The target here is an ArsR/SmtB-family transcription factor from Sneathiella, and the sequence shown may be only one domain of it. Proteins of this family typically bind DNA through a winged-helix fold.

Target sequence: MDTVHIAQTLAELGHQTRLEIFRTLVKAGPAGLSIGDIGSKLGVPASTLGFHIKGLVSVGLISQEKQGRAVICRPELAALTTVIRNLEAECCSEMAVLETEKEEA

The binder is an 82-residue helical miniprotein.

Starting binder sequence: SATEELQAREDEVAARGLALLRRARRGGLSEGEKREVRREARRLRRMADEIARVPDPEVMIEYFVAALDDYLVGIEDELRRQ

The predicted pose of the binder on its target:
Amino acid sequence: MDTVHIAQTLAELGHQTRLEIFRTLVKAGPAGLSIGDIGSKLGVPASTLGFHIKGLVSVGLISQEKQGRAVICRPELAALTTVIRNLEAECCSEMAVLETEKEEA
Amino acid sequence: SATEELQAREDEVAARGLALLRRARRGGLSEGEKREVRREARRLRRMADEIARVPDPEVMIEYFVAALDDYLVGIEDELRRQ
Repeated sequence: MDTVHIAQTLAELGHQTRLEIFRTLVKAGPAGLSIGDIGSKLGVPASTLGFHIKGLVSVGLISQEKQGRAVICRPELAALTTVIRNLEAECCSEMAVLETEKEEA
Repeated sequence: SATEELQAREDEVAARGLALLRRARRGGLSEGEKREVRREARRLRRMADEIARVPDPEVMIEYFVAALDDYLVGIEDELRRQ
């Protein structure tokens, strides 16, 4: 997973409204929530709700599916876990390298 | 701008739809009040149809339509249960 994708994913979650949408979907579980349900639970303006949802979908943190006229959103927890795991792995590798270089000096 | 005006119309219609849904969910409506709620729901659907006819690539129209439809379906379901 490259730095651009990691940065984009973190940037999307770094917005209060998008984080609240994500957490609300996690609480709802794998069945998800319709767009209307998300809007009613969070009070997000209709004109901006779509942009927030699109942002979360674009980085793979949530999925959406049309069911008739409804749009159902679901959380993609593996996407978040993968980003976190990649950052932890890189951090641990860099710390090990820095520790070795420091000892040789 | 025309985009901002359209978004404001979306927000007004959606907010009214949500408020109407919450009114229906509280219950205690007379038959006359139920008729009033249904009349307002039909008006909101017509306004949404008018908004949806305006082409604007910067407006997320499908999300607005989906949200409002959820509210209007929810309203009718509640009124039938009462």

Every structure and every outcome described here is computed; none comes from a binding measurement.

In the starting model, two of the binder's helices do most of the work. On helix 1, Gln7 and Asp11 meet the target loop at Pro45-Ala46-Ser47, where Asp11 hydrogen-bonds to Ser47 and to the backbone of Ala46 and Ser47, while Leu18 rests against the target's Ser40. On helix 3, Tyr63 lies against target Ile35, Gly50 and Ile53 and hydrogen-bonds to Gln64. Ala66 covers Ile35 and Val71, Asp69 forms a salt bridge with Arg69, and Asp70 hydrogen-bonds to Ser34 and the backbone of Gly36, with Tyr71 alongside. Met60, in the loop before helix 3, covers Gly50, Phe51 and Lys54. Arg45 on helix 2 sits near target Arg69, a pairing of like charges.

The first mutant combines Ala14Glu on helix 1 with Asp69Gln on helix 3. Predicted binding is strongly reduced. Ala14 has only a slight contact with target Ala46; Glu14 reaches Pro45 and Ala46 and hydrogen-bonds to the Ala46 backbone. Gln69 still touches target Arg69 but loses the salt bridge. Asp11 also loses its backbone hydrogen bonds, which may account for part of the drop, though the pair cannot be separated.

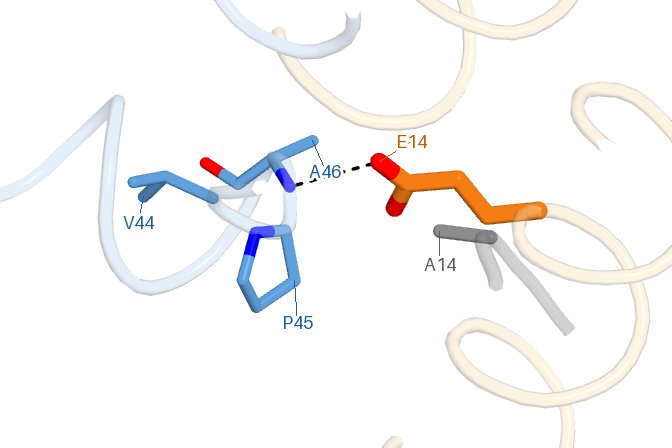
Ala14Glu beside target Val44, Pro45 and Ala46, with the old side chain gray, the new one orange and the target's residues blue. The close-ups each come from a single predicted structure, whose polar contacts are dashed; the text follows the consensus of the predictions, so the two can differ.

Glu10Arg on helix 1 and Asp69Met on helix 3 come together in another mutant, which is predicted to be severely damaging. In the parent sequence, Glu10 lies near target Ala46 and Ser47, and Asp69 pairs with Arg69. The model does not settle on a reliable arrangement for the mutant, so its contacts cannot explain the result.

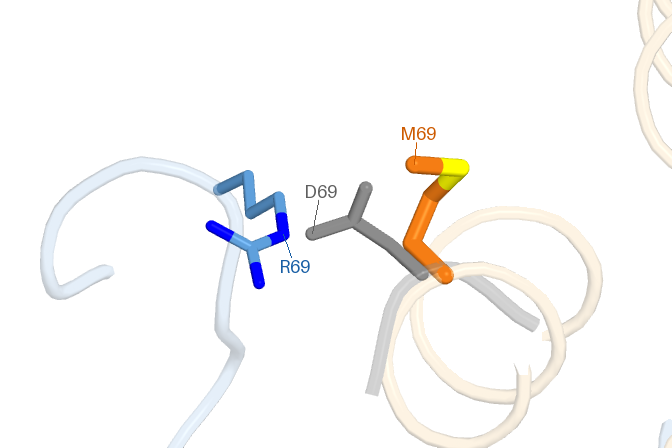
Asp69Met beside target Arg69.

Ala67Leu is a single substitution on helix 3. It outperforms the parent sequence in silico and is carried forward. Ala67 only grazes target Ile35 and Gly36, whereas Leu67 lies against Ile35 and Ala46. The likely reason is that a larger nonpolar side chain covers more of a nonpolar patch.

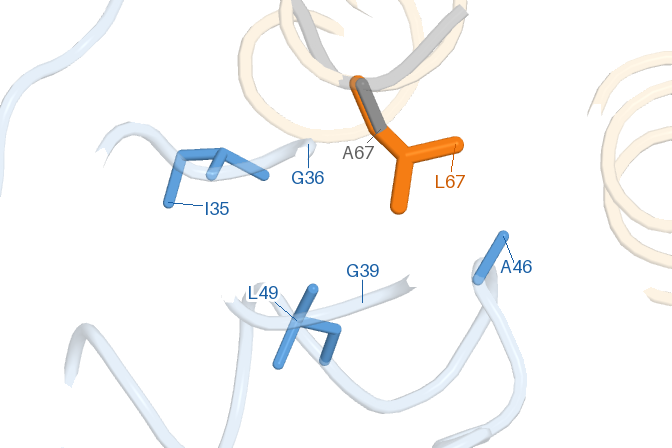
Ala67Leu beside target Ile35, Gly36, Gly39, Ala46 and Leu49.

Asp70Glu, also on helix 3, keeps the charge and lengthens the side chain. It is expected to hurt, though not drastically, and the parent sequence stands. Glu70 retains every listed contact of Asp70: the hydrogen bonds to Ser34 and the Gly36 backbone, and the packing against Gly36. The contacts therefore don't explain the loss; the extra length may simply fit less well.

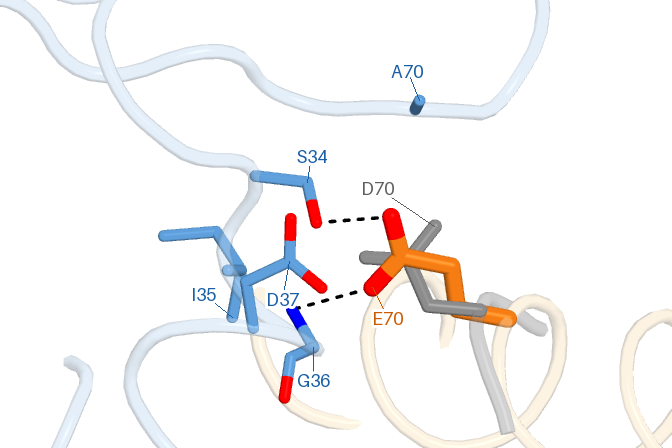
Asp70Glu beside target Ser34, Ile35, Gly36, Asp37 and Ala70.

Met60Asn in the loop and Asp70Ser on helix 3 are made together, and predicted binding falls sharply. Asn60 keeps only weak contact with Gly50, Phe51 and Lys54, which Met60 had covered. Ser70 loses the hydrogen bonds that Asp70 made to Ser34 and the Gly36 backbone. The smaller side chains plausibly give up contact at both sites, but the share of each is unknown.

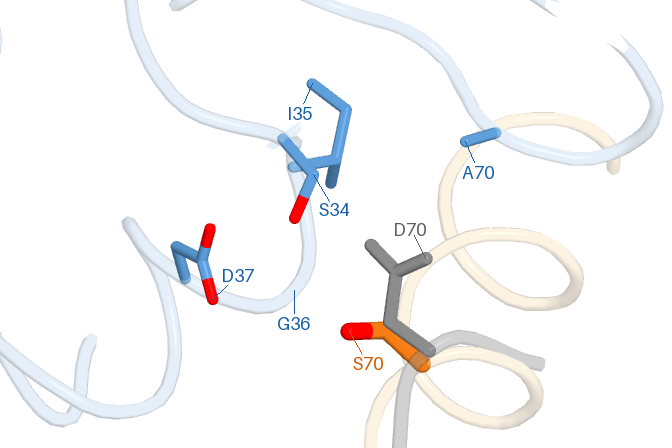
Asp70Ser beside target Ser34, Ile35, Gly36, Asp37 and Ala70.

Ala14Gly on helix 1 joins Asp69Gly on helix 3. This mutant is predicted to be advantageous and becomes the parent sequence. Gly14 keeps the slight contact with target Ala46, while Gly69 gives up the salt bridge with Arg69 and touches nothing steadily. Elsewhere, Glu10 now meets Ser47, Phe64 meets Ala46 and Tyr71 meets Ser40, while Ala66 loses Val71. Those new contacts may compensate for the missing salt bridge, but neither glycine can be credited alone.

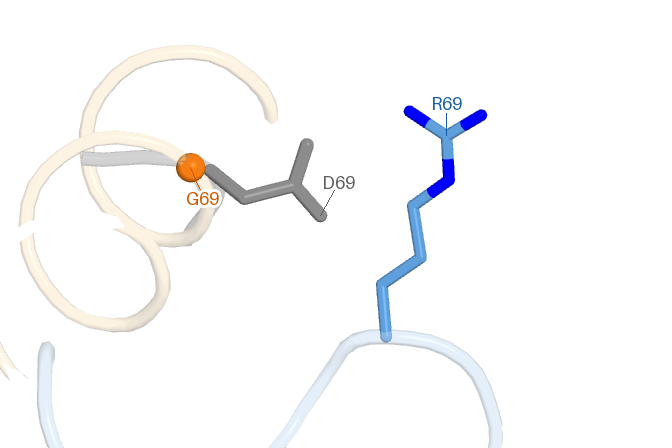
Asp69Gly beside target Arg69.

Ser1Gly at the binder's start is paired with Asp70Met on helix 3. In silico, the mutant falls far short of the parent sequence. Ser1 has no steady contact with the target, whereas Asp70 holds Ser34 and the Gly36 backbone. Methionine's nonpolar side chain cannot replace those hydrogen bonds, a probable cause, although the model of this mutant is too uncertain to show what happens.

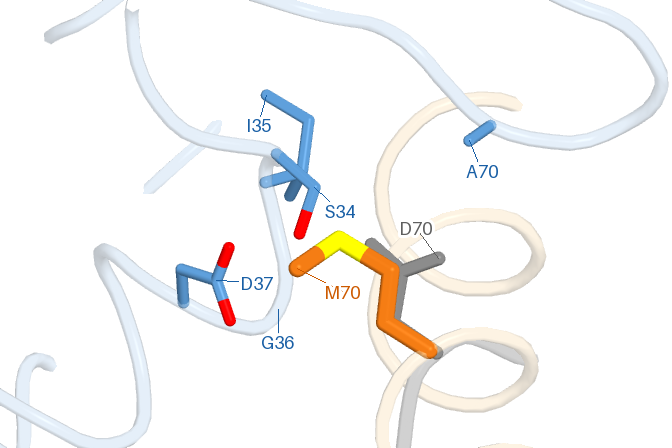
Asp70Met, laid onto the earlier design's pose, beside target Ser34, Ile35, Gly36, Asp37 and Ala70.

Glu58Gln and Met60Glu both alter the loop before helix 3. Predicted binding is essentially unchanged, and the parent sequence is kept. Residue 58 touches Phe51 only lightly in either form. Glu60 covers the same Gly50, Phe51 and Lys54 as Met60 and adds a salt bridge with Lys54. Any gain from that charge pairing may be offset by the loss of a nonpolar side chain.

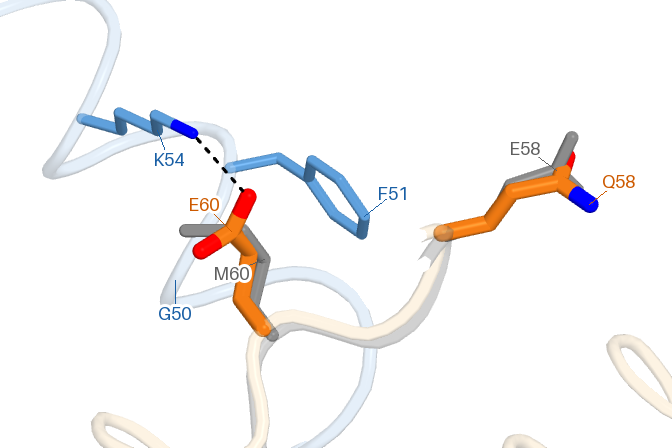
Met60Glu and Glu58Gln beside target Gly50, Phe51 and Lys54.

Glu10Gln on helix 1 and Leu67Arg on helix 3 form the next pair, which is predicted to be highly damaging. Glu10 had been resting on Ser47, and Leu67 on Ile35 and Ala46. Arginine places a positive charge where a nonpolar side chain had been, a plausible source of trouble, but the complex is not modelled with confidence and the two substitutions are not separated.

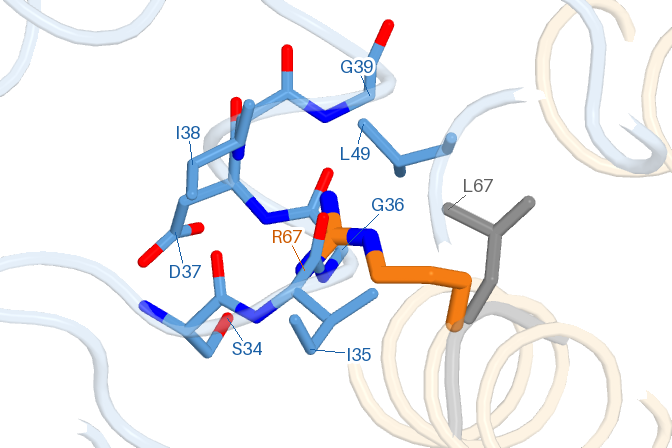
Leu67Arg, laid onto the earlier design's pose, beside target Ser34, Ile35, Gly36, Asp37, Ile38, Gly39 and Leu49.

Asp11Gly on helix 1 accompanies Ala66Ser on helix 3. Predicted binding is greatly reduced. Asp11 supplies hydrogen bonds to Ser47 and to the backbone of Ala46 and Ser47; glycine has no side chain to make them. Ala66 lies against Ile35, where serine is more polar. The lost hydrogen bonds are a reasonable suspect, but no dependable model exists to confirm it.

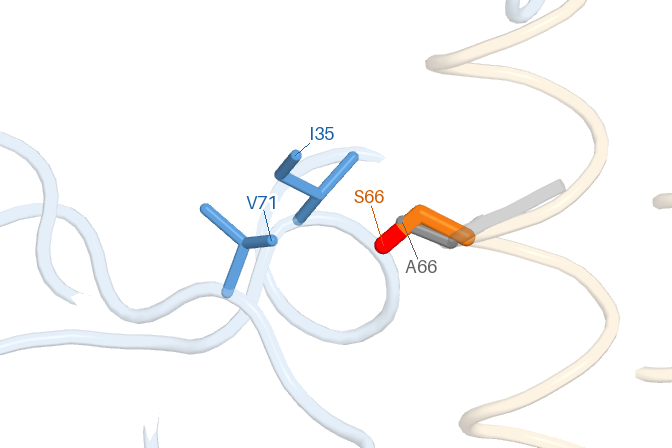
Ala66Ser beside target Ile35 and Val71.

Leu21Ile on helix 1 and Tyr63Asn on helix 3 are combined, and the mutant underperforms by a wide margin in silico. Leu21 makes only a glancing contact with Ser40, while Tyr63 covers Ile35, Gly50 and Ile53 and hydrogen-bonds to Gln64. Asparagine lacks the aromatic ring, which probably matters here, though the mutant's placement on the target is unclear.

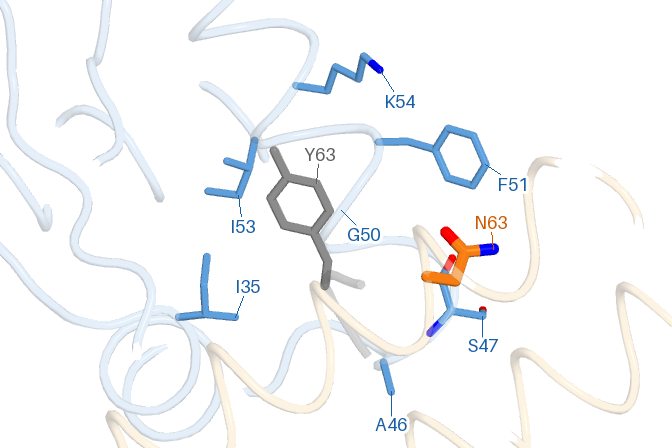
Tyr63Asn, laid onto the earlier design's pose, beside target Ile35, Ala46, Ser47, Gly50, Phe51, Ile53 and Lys54.

Glu10Asp and Leu18Ala both fall on helix 1. Together they are expected to hurt badly. Glu10 rests on Ser47 and Leu18 on Ser40; each replacement is shorter, so reduced reach is a possible cause. With no trustworthy pose for the mutant, the effects cannot be divided.

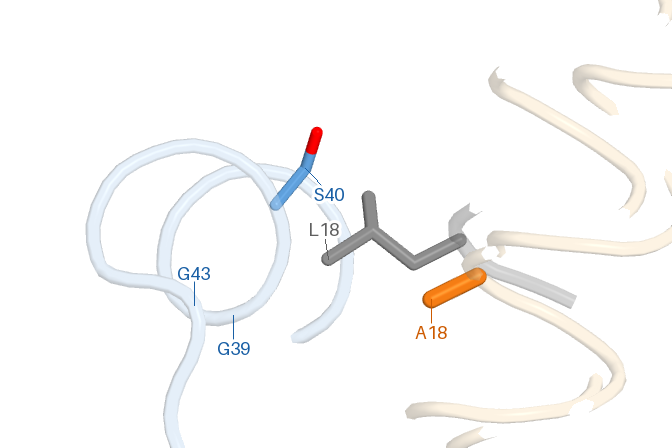
Leu18Ala beside target Gly39, Ser40 and Gly43.

Arg22Lys, on helix 1, preserves the positive charge. It is predicted to be tolerated, with no meaningful change, and the parent sequence stays. Arg22 hydrogen-bonds to the backbone of Ser40, while Lys22 makes no steady contact with the target. That hydrogen bond therefore seems to contribute little to the prediction.

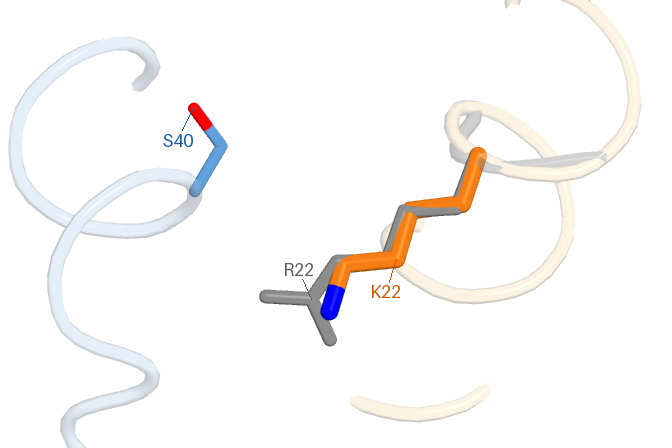
Arg22Lys beside target Ser40.

Glu10Met on helix 1 comes with Met60Pro in the loop. Predicted binding is improved, and both substitutions are carried forward. Met10 still rests on Ser47, and Pro60 still covers Gly50, Phe51 and Lys54. Around them, Asp11 gains packing against Ser47, and Tyr63 against Lys54 and Gln64. These added contacts may explain the gain, but the credit cannot be assigned to either substitution.

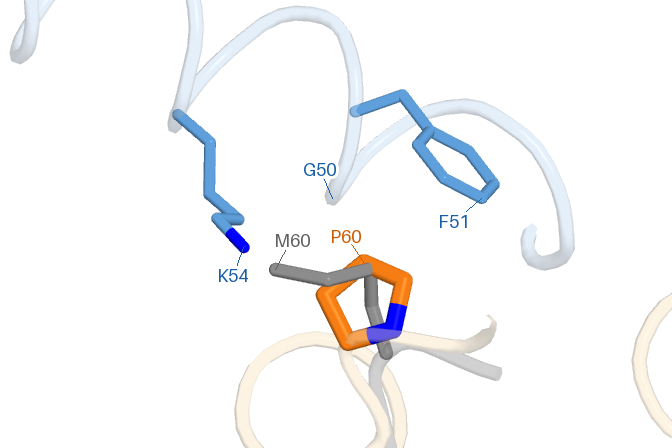
Met60Pro beside target Gly50, Phe51 and Lys54.

Met10Phe tests helix 1 alone, and it is predicted to be strongly damaging. Phe10 loses Ser47 and only brushes Ala46; Asp11 also loses packing against Ser47, and Leu67 against Leu49. The bulky, rigid ring probably fits poorly at this loop.

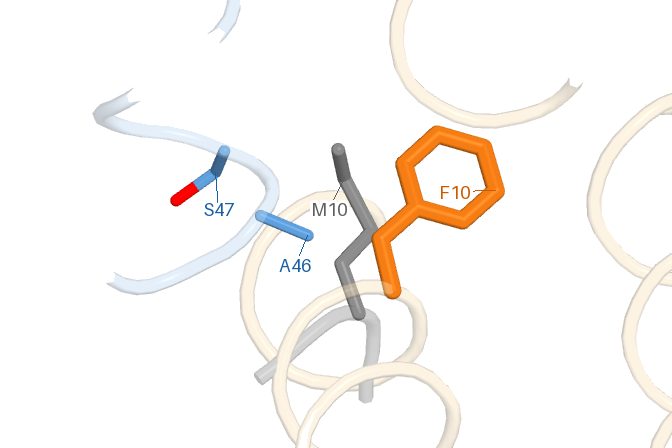
Met10Phe beside target Ala46 and Ser47.

Tyr63Phe, on helix 3, removes just a hydroxyl group. Even so, predicted binding drops steeply. Phe63 still lies against Ile35, Gly50 and Ile53, and adds Leu49, but loses the hydrogen bond to Gln64 and its contacts with Gln64 and Lys54. The ring alone is evidently not enough in the model; the missing hydroxyl is the likeliest reason.

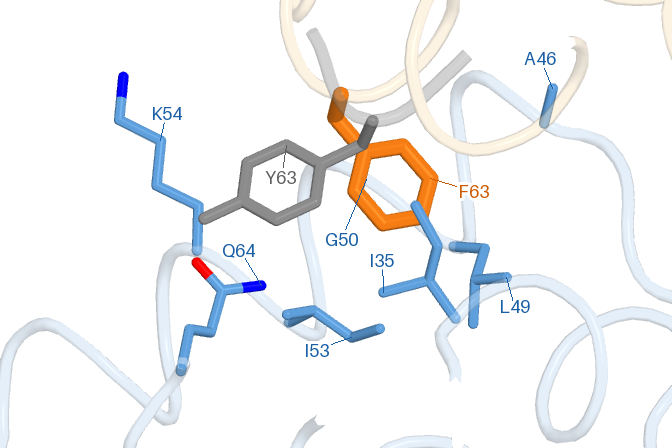
Tyr63Phe beside target Ile35, Ala46, Leu49, Gly50, Ile53, Lys54 and Gln64.

Leu67Asn swaps a nonpolar side chain on helix 3 for a polar one. The mutant is far inferior to the parent sequence in silico. Asn67 keeps Ile35 and Ala46 but loses Leu49, and the whole binder shifts: Leu18 moves onto Gly43, Val44 and Pro45, while Asp11 loses its backbone hydrogen bonds to Ala46 and Ser47. Asparagine's polarity probably suits this nonpolar site poorly.

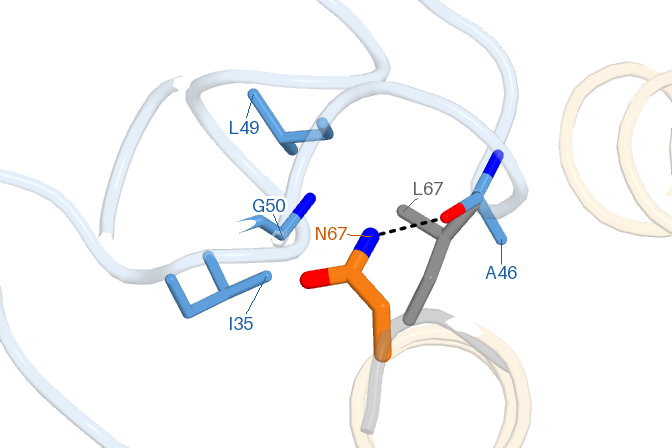
Leu67Asn, with the old binder laid onto the new pose, beside target Ile35, Ala46, Leu49 and Gly50.

The best design overall is therefore the parent sequence carrying Ala14Gly, Ala67Leu, Asp69Gly, Glu10Met and Met60Pro, and its predicted binding is far better than that of the starting design.

Best binder sequence: SATEELQARMDEVGARGLALLRRARRGGLSEGEKREVRREARRLRRMADEIARVPDPEVPIEYFVALLGDYLVGIEDELRRQ

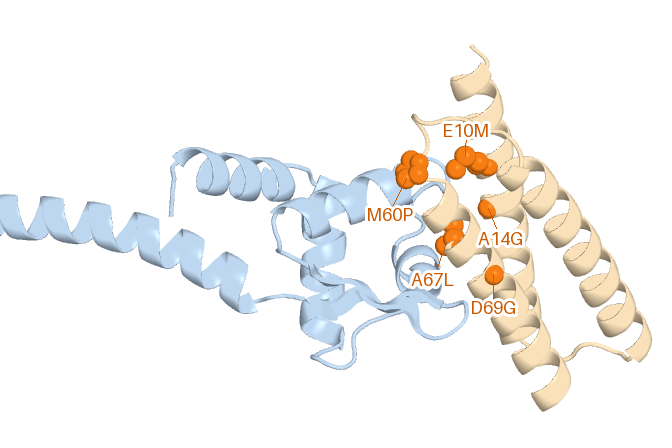
The whole final complex, with the target pale blue, the binder pale orange and the side chains that differ from the start shown as orange spheres.

For this target, the predictions favor a binder whose helix 3 carries a tyrosine, a leucine and an aspartate at positions 63, 67 and 70. Tyr63 needs both its ring, against Ile35, Gly50 and Ile53, and its hydroxyl, since phenylalanine alone is costly. Position 67 wants a nonpolar side chain over Ile35, Ala46 and Leu49: leucine beats alanine, and asparagine fares badly. At position 70, even glutamate is worse than aspartate, and serine and methionine fail in pairs. On helix 1, Asp11 appears valuable for its hydrogen bonds at Ala46 and Ser47, and Leu18 for covering Ser40, though each was replaced only alongside another residue. Position 10 accepts methionine but not phenylalanine, and position 60 accepts proline or glutamate, with methionine and proline gaining only as a pair. Not every polar contact earns its place: the salt bridge to Arg69 can be lost in a better design, and Arg22's hydrogen bond looks dispensable. The predictions advise against bulky rings at position 10, polar or charged side chains at position 67, and any trade of Asp70 for a new contact elsewhere.